The target is a Streptococcus DHH family phosphoesterase, or possibly one domain of it. Its site comprises several helices, a stretch of β-strand with backbone available for hydrogen bonding, and a loop rich in aliphatic side chains. The binder is a helical miniprotein of 90 residues that initially meets this surface mostly through its third helix.

Target sequence: DVALAESYAIVSAQGKIDIVKAWAIFVEQADGSYRVRMRSKEKVINGIAKRHDGGGHPLASGANSASLEENQTIYQELIAVCQGNENF

Starting binder sequence: SLSKEERKKKMKRFLKELDKDPEAGVQMLKYLAKFMSEEERREIQILFMEIVILTQMPDTEENEKAINKAANRIMELLDKAYEKLEAAAQ

Predicted starting complex, target first:
Amino acid sequence: DVALAESYAIVSAQGKIDIVKAWAIFVEQADGSYRVRMRSKEKVINGIAKRHDGGGHPLASGANSASLEENQTIYQELIAVCQGNENF
Amino acid sequence: SLSKEERKKKMKRFLKELDKDPEAGVQMLKYLAKFMSEEERREIQILFMEIVILTQMPDTEENEKAINKAANRIMELLDKAYEKLEAAAQ
């Protein structure tokens, strides 16, 4: 029963935690869409970005998401890559 | 060795200290990771990533439950690693 506030402590430390190997930041745009900044230390993630109106470096890519539903899809694709599905 | 209840309290304090002093918390996580299997390390990495991502999603009941589920699983994995650390110290 970890409180929500304690969960945010993990978010505040995200860039310093060696355990976190990939992440994404979703930034809402004025038109309601999202710019998604994706980073990885090991797994190739720019295939995800290409499928979501973006691209970039294999370990550092950007995407454009039209909706909260697409954000969930990007999240699930990141989980799959981290679980060992190569070059998702 | 510590009781199950004492370990749970220690893990909750650990999470609070991570928020307060992230650099010190990262060092403790690295130490505990030495007492995890490769599969456990991969799982906990994914759980941390899930929390980072889910906290950016709308504050729905479903997302809050997913965050809490991930946080509770993290605590279970850390508690297990801590038990191995204590056993090795004896």
């Amino acid at each position: 029963d970890v409180a929500l506030a304690e969960s945010y402590a993990i978010v505040s430390a995200q860039g310093k935690i060696d355990i976190v190997k990939a992440w994404a930041i979703f930034v809402e745009q004025a038109d309601g869409s999202y710019r998604v900044r994706m980073r990885s230390k090991e797994k190739v993630i720019n295939g995800i970005a290409k499928r979501h109106d973006g691209g970039g470096h294999p370990l550092a890519s950007g995407a454009n998401s039209a909706s909260l539903e697409e954000n969930q899809t990007i999240y699930q694709e990141l989980i799959a890559v981290c679980q060992g599905n190569e070059n998702f | 060795s510590l009781s199950k209840e004492e370990r749970k309290k220690k893990m909750k304090r650990f999470l609070k200290e991570l928020d307060k002093d992230p650099e010190a918390g990262v060092q403790m996580l690295k130490y505990l990771a030495k007492f995890m299997s490769e599969e456990e390390r991969r799982e906990i990495q994914i759980l941390f990533m899930e929390i980072v991502i889910l906290t950016q999603m709308p504050d729905t009941e479903e997302n809050e439950k997913a965050i809490n589920k991930a946080a509770n699983r993290i605590m279970e994995l850390l508690d297990k690693a801590y038990e191995k650390l204590e056993a090795a110290a004896q």

All structures and binding outcomes here are computed predictions, not assay measurements. Each variant is compared with its parent, the best design up to that point, and replacements are always in the binder.

What does Val52→Trp, in helix 3, do to the starting design? Computed binding stays about the same, so the parent is kept. Valine touches the target's Gln14, while tryptophan also reaches Val11 and Trp23 and hydrogen-bonds to the Ala24 backbone. The larger footprint brings no evident advantage.

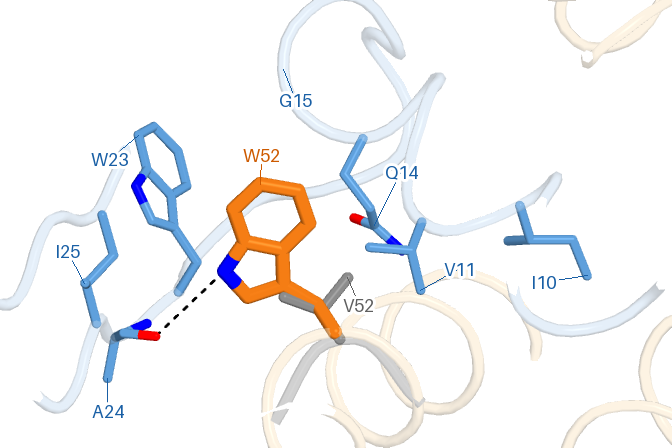
Val52→Trp near target Val11, Gln14, Trp23 and Ala24, with the old side chain gray, the new one orange and target residues blue. Dashes in these pictures mark polar contacts in a single prediction; only those that persist from model to model count as bonds in the text.

How does Ile53→Tyr, one position along, fare? Computed binding goes up sharply, and this variant becomes the parent. Tyrosine keeps isoleucine's contacts with target Phe26 and Tyr75, adds Asn71, and hydrogen-bonds to Gln72, including its backbone. An aromatic ring with a polar tip probably suits this mixture of rings and amides. Elsewhere, binder Gln45 gains a hydrogen bond to the target's Lys21 backbone, while binder Ile46, Met49 and Glu50 give up some packing.

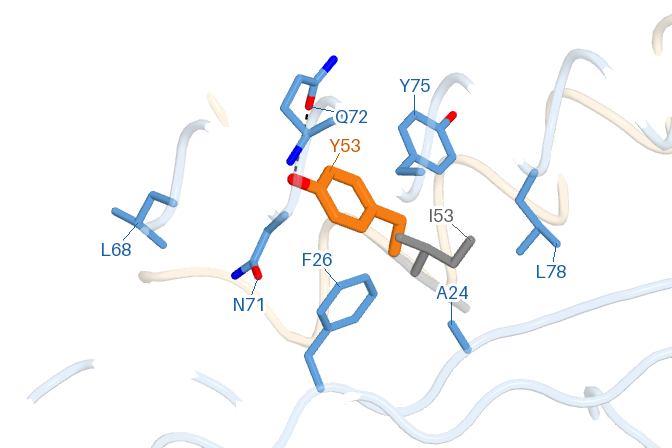
Ile53→Tyr among target Phe26, Asn71, Gln72 and Tyr75.

What follows from Glu23→Asp/Arg42→Lys/Met75→Ser, in helices 2, 3 and 4? The predicted effect is neutral, and the parent stays. Asp23 turns a marginal contact with target Lys16 into a salt bridge. However, Lys42 loses arginine's hydrogen bonds to the backbone of target Cys82 and Gln83, and Ser75 loses methionine's contact with target Val2. These changes may cancel, or each may matter little.

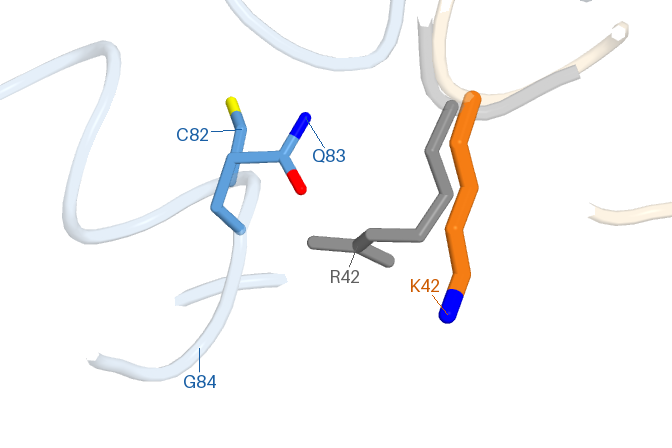
Arg42→Lys beside target Cys82, Gln83 and Gly84.

How does helix 3 take Arg42→Ile/Gln45→Val/Gln56→Ile? The variant underperforms badly in silico and is dropped. It cannot be placed reliably on the target, so its contacts are unknown. In the parent, all three residues hydrogen-bond to target backbone: Arg42 at Cys82 and Gln83, Gln45 at Lys21, and Gln56 at Ala24 and Phe26. Aliphatic side chains cannot make these bonds. Since losing those of Arg42 is tolerated in the previous variant, the glutamines are the likelier cause.

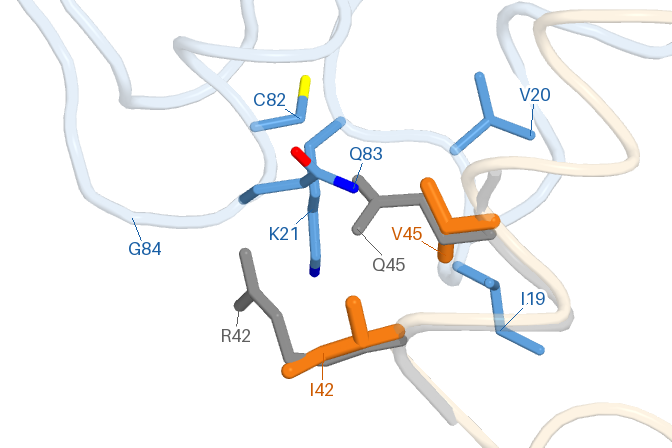
Gln45→Val and Arg42→Ile, laid onto the parent's pose, near target Lys21, Cys82 and Gln83.

Does Ile74→Val, in helix 4, make a difference? Computed binding hardly moves, and isoleucine is retained. It only grazes target Ile10, and the shorter valine has no lasting contact, so there seems little to lose. Binder Val26 also slips away from target Ile17.

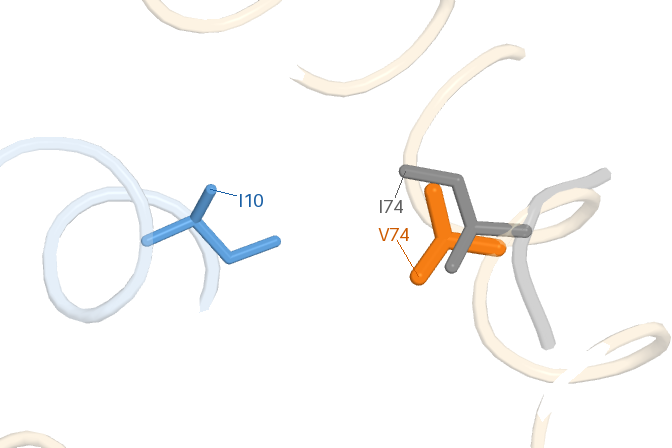
Ile74→Val near target Ile10.

What about Ala33→His/Tyr53→Asp, in helices 2 and 3? The predicted effect is strongly negative, with no dependable model of the complex, and the parent stands. Aspartate removes the ring lying against target Phe26 and Tyr75 and would put a charge beside them. That is a plausible cause, although histidine may contribute by crowding target Ile19, which alanine only brushes.

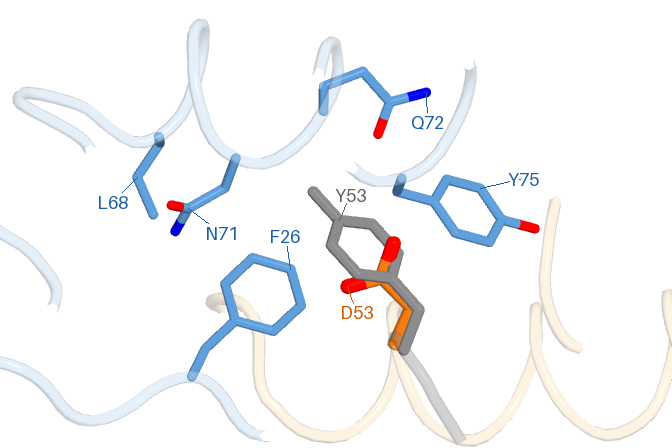
Tyr53→Asp, laid onto the parent's pose, among target Phe26, Asn71, Gln72 and Tyr75.

Where does Asp19→Ile/Phe48→Pro/Pro58→Tyr lead? Computed binding goes down steeply, the binder's placement becomes uncertain, and the variant is discarded. In the parent, Asp19 in helix 1 touches target Ala9, Phe48 rests on target Ile10 and Val20, and Pro58 in the loop after helix 3 meets target Leu68. Proline at 48 would remove hydrophobic bulk and disturb the backbone hydrogen bonding of helix 3, making it the leading suspect, though it is not tested alone.

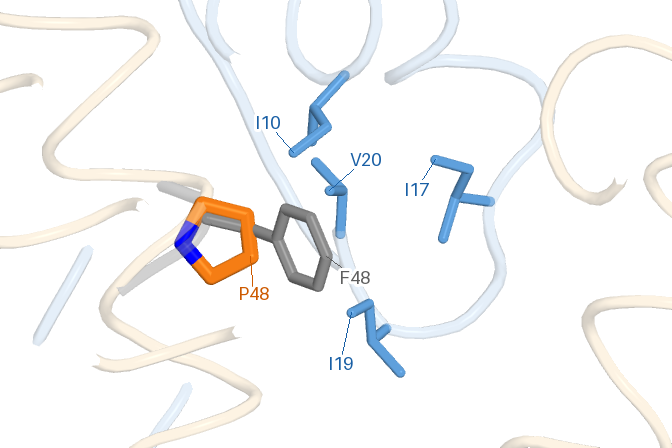
Phe48→Pro near target Ile10, Ile17, Ile19 and Val20.

How does Lys30→Asn/Val52→Asn/Asn72→Glu compare? It outperforms the parent in silico and takes its place. In helix 2, Lys30 scarcely reaches target Asp18, whereas Asn30 lies against it and hydrogen-bonds to the backbone of target Lys16 and Asp18. Asn52 keeps the contact with target Gln14, adds Val11 and bonds to the Ala24 backbone. In helix 4, Glu72 loses asparagine's hydrogen bond to target Asp1. Short amides pairing with backbone may explain the gain, but no single replacement can be credited.

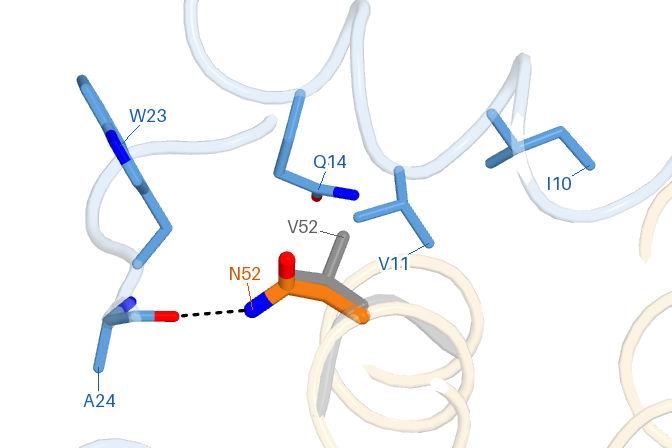
Val52→Asn beside target Val11, Gln14 and Ala24.

What comes of Ala71→Phe, in helix 4? The variant runs level with the parent in silico and is not kept. Alanine has no persistent target contact, while phenylalanine reaches target Val2, Ser7 and Ile10. As with tryptophan at 52, filling more space need not improve the prediction.

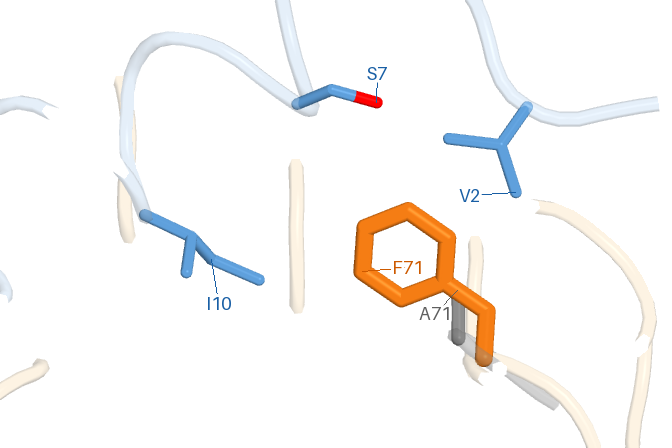
Ala71→Phe near target Val2, Ser7 and Ile10.

What happens with Asp19→Glu/Glu50→Leu? Computed binding is essentially unchanged, so the parent remains. The longer Glu19 makes only glancing contact with target Glu6 and Ala9, where aspartate sits against Ala9. In helix 3, Leu50 settles on target Tyr75, which glutamate merely skims. Leucine is a reasonable partner for a ring, but the pair yields no net benefit.

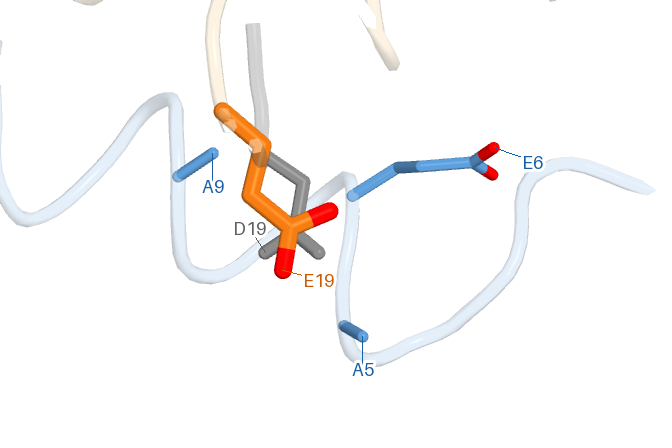
Asp19→Glu beside target Ala5, Glu6 and Ala9.

And Asn68→Lys, in helix 4? The predicted effect is negligible, and asparagine stays. Its faint contact with target Val2 disappears, and lysine finds no stable partner, consistent with a position at the rim of the interface.

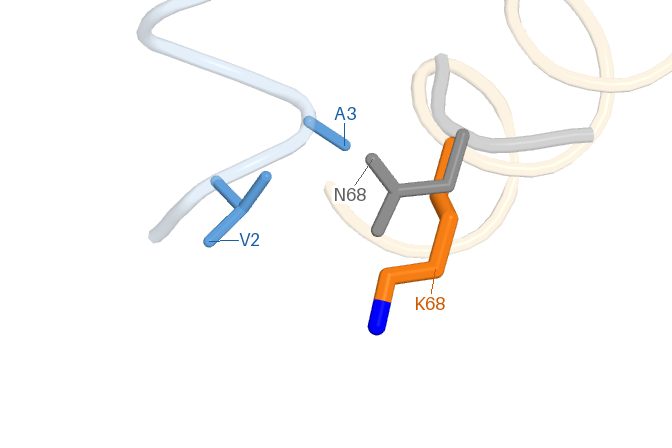
Asn68→Lys near target Val2 and Ala3.

How does the neighboring Ile67→Met turn out? It roughly matches the parent in silico and is set aside. Methionine loses isoleucine's packing against target Leu4. Binder Phe48 also parts from target Ile10, and binder Thr55 from target Tyr8, suggesting that these contacts with the target's first helix are dispensable.

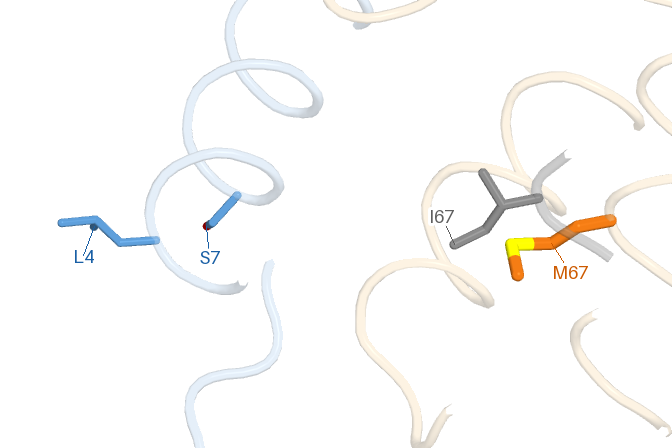
Ile67→Met near target Leu4 and Ser7.

What is the result of Leu29→Ile/Glu50→Lys, in helices 2 and 3? Computed binding goes up, and both replacements are carried forward. The contacts do not explain why. Ile29 touches target Ile17 less than leucine does, Lys50 skims target Tyr75 just as glutamate does, and binder Gln45 loses its packing against target Lys21. The charge reversal might act over a longer range, but that is conjecture.

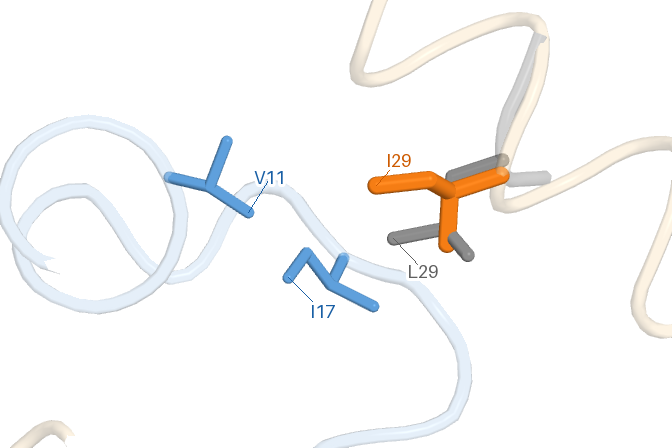
Leu29→Ile near target Val11 and Ile17.

What does Leu15→Gln do in helix 1? Computed binding holds steady, and leucine is kept. Leucine lies against target Leu4, and the polar glutamine lets go of it, so this hydrophobic contact appears to contribute little.

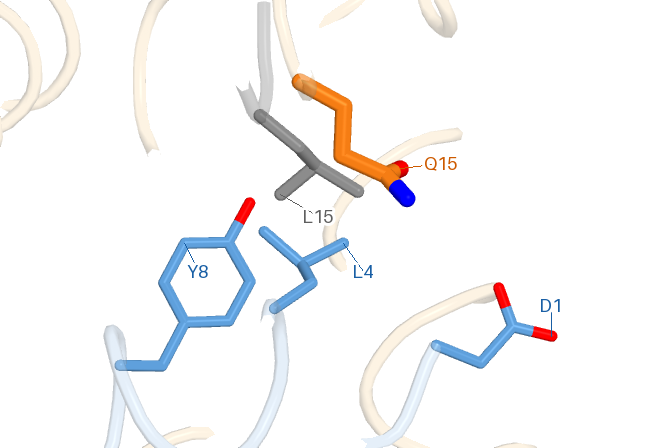
Leu15→Gln near target Asp1, Leu4 and Tyr8.

How does Pro58→Ile/Asn68→Lys fare? The predicted effect is negative, and the parent is retained. Ile58 touches target Leu68 as proline does, Lys68 remains marginal near target Val2 and Leu4, and some contacts even appear elsewhere, so the contacts do not account for the decline. Because Asn68→Lys alone is neutral in an earlier parent, suspicion falls on losing proline, whose rigid ring may hold the loop in shape.

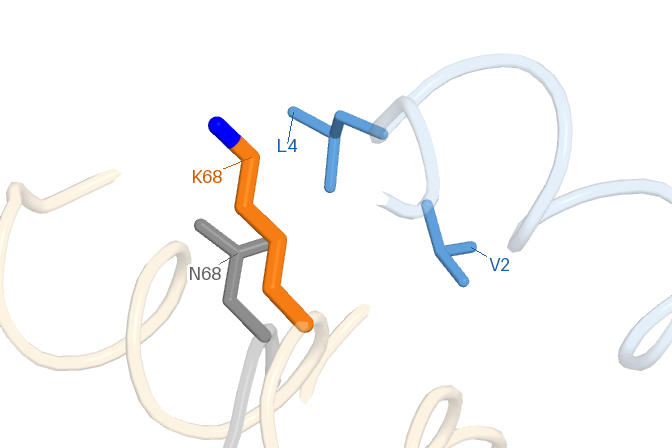
Asn68→Lys beside target Val2 and Leu4.

What follows from Gln45→Leu/Lys50→His/Tyr53→Glu, all in helix 3? The variant underperforms by a wide margin in silico and is rejected, with no trustworthy bound arrangement. Leucine cannot reproduce the Gln45 hydrogen bond to the target's Lys21 backbone, and glutamate would offer target Phe26 and Tyr75 a charge instead of a ring. Either could be costly. Lys50 has little direct contact, but a contribution from its replacement cannot be excluded.

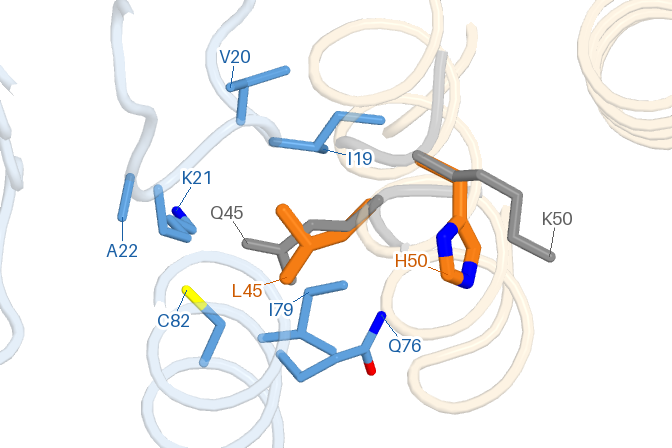
Gln45→Leu and Lys50→His with target Ile19, Val20, Lys21, Ile79 and Cys82.

Where does Leu18→Gln/Ile46→Asn/Asn52→Arg leave the design? Computed binding is about the same, and the parent stays. In helix 1, Gln18 loses leucine's contact with target Ser7. Asn46 still touches target Ile79 and swaps packing on Gln83 for a hydrogen bond. Arg52 gives up the bond to the target's Ala24 backbone, while binder Tyr53 gains one to target Gln72. The Asn52 bond therefore seems either nonessential or compensated.

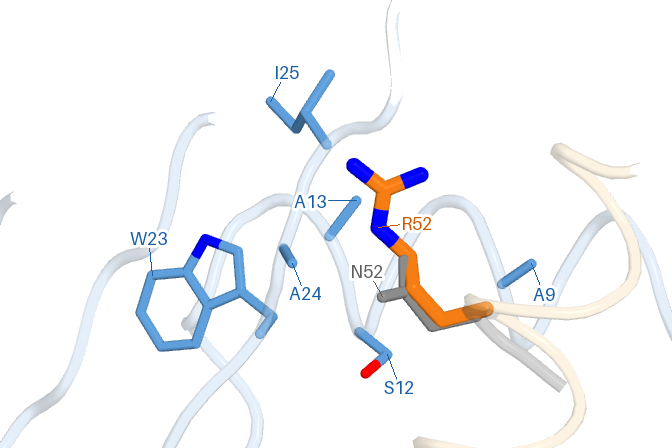
Asn52→Arg near target Trp23, Ala24 and Ile25.

What about Leu15→Met? The predicted effect is neutral, and the variant is not adopted. Methionine keeps the contact with target Leu4 and extends to Tyr8, while other shifts include binder Ile46 leaving target Ile79. Together with the glutamine result, this suggests a permissive position.

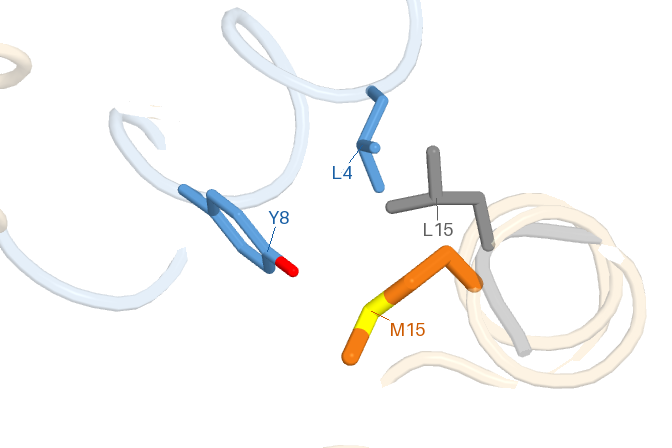
Leu15→Met beside target Leu4 and Tyr8.

How does Gln45→Ile/Gln56→Val/Ala71→Pro compare? Computed binding goes down a long way, so the parent is kept. Ile45 packs against target Ile19, Lys21 and Cys82, and Val56 against target Phe26 and Tyr34, but the glutamines' hydrogen bonds to target backbone are gone. Binder Asn30 and Tyr53 also lose their bonds to the backbone of target Lys16 and Gln72, respectively. Packing apparently cannot substitute for this network, although Pro71, which loses alanine's contact with target Leu4, may also distort helix 4.

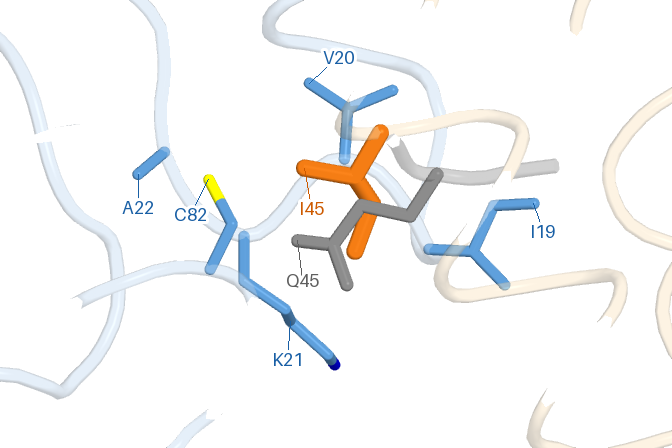
Gln45→Ile among target Ile19, Val20, Lys21 and Cys82.

The best design overall carries Leu29→Ile/Lys30→Asn/Glu50→Lys/Val52→Asn/Ile53→Tyr/Asn72→Glu. It far outperforms the starting design in silico, and its interface is modelled with confidence.

Final binder sequence: SLSKEERKKKMKRFLKELDKDPEAGVQMINYLAKFMSEEERREIQILFMKINYLTQMPDTEENEKAINKAAERIMELLDKAYEKLEAAAQ

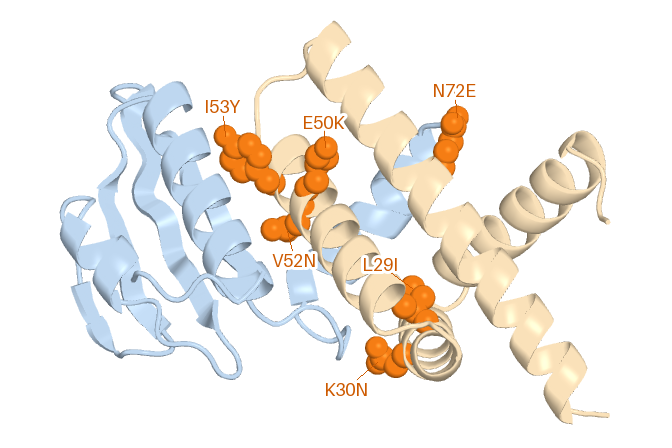
The whole final complex, with the target pale blue, the binder pale orange and side chains that differ from the start as orange spheres.

The predictions favor a binder whose helix 3 combines hydrophobic packing with hydrogen bonds to the target's backbone. The clearest preference is for tyrosine at binder position 53, with its ring against target Phe26 and Tyr75 and a hydrogen bond to Gln72. Glutamines at 45 and 56 appear to anchor the helix to the backbone of target Lys21, Ala24 and Phe26. Asparagines at 30 and 52 extend this pattern, though they arrive together with Glu72, and position 52 tolerates other side chains. Ile29 and Lys50 are likewise supported only as a pair.

Around these polar anchors, the models favor keeping hydrophobic residues: binder Phe48 against target Tyr8, Ile17 and Val20, and binder Pro58 beside target Leu68. Binder Met49 covers target Leu78, Ile79 and Cys82, though it is never varied. Judging from combined replacements, the things to avoid are acidic residues at 53, aliphatic residues at 45 and 56, proline within the helices, and loss of the loop proline. Extra bulk directed at the target's first helix brings no predicted gain.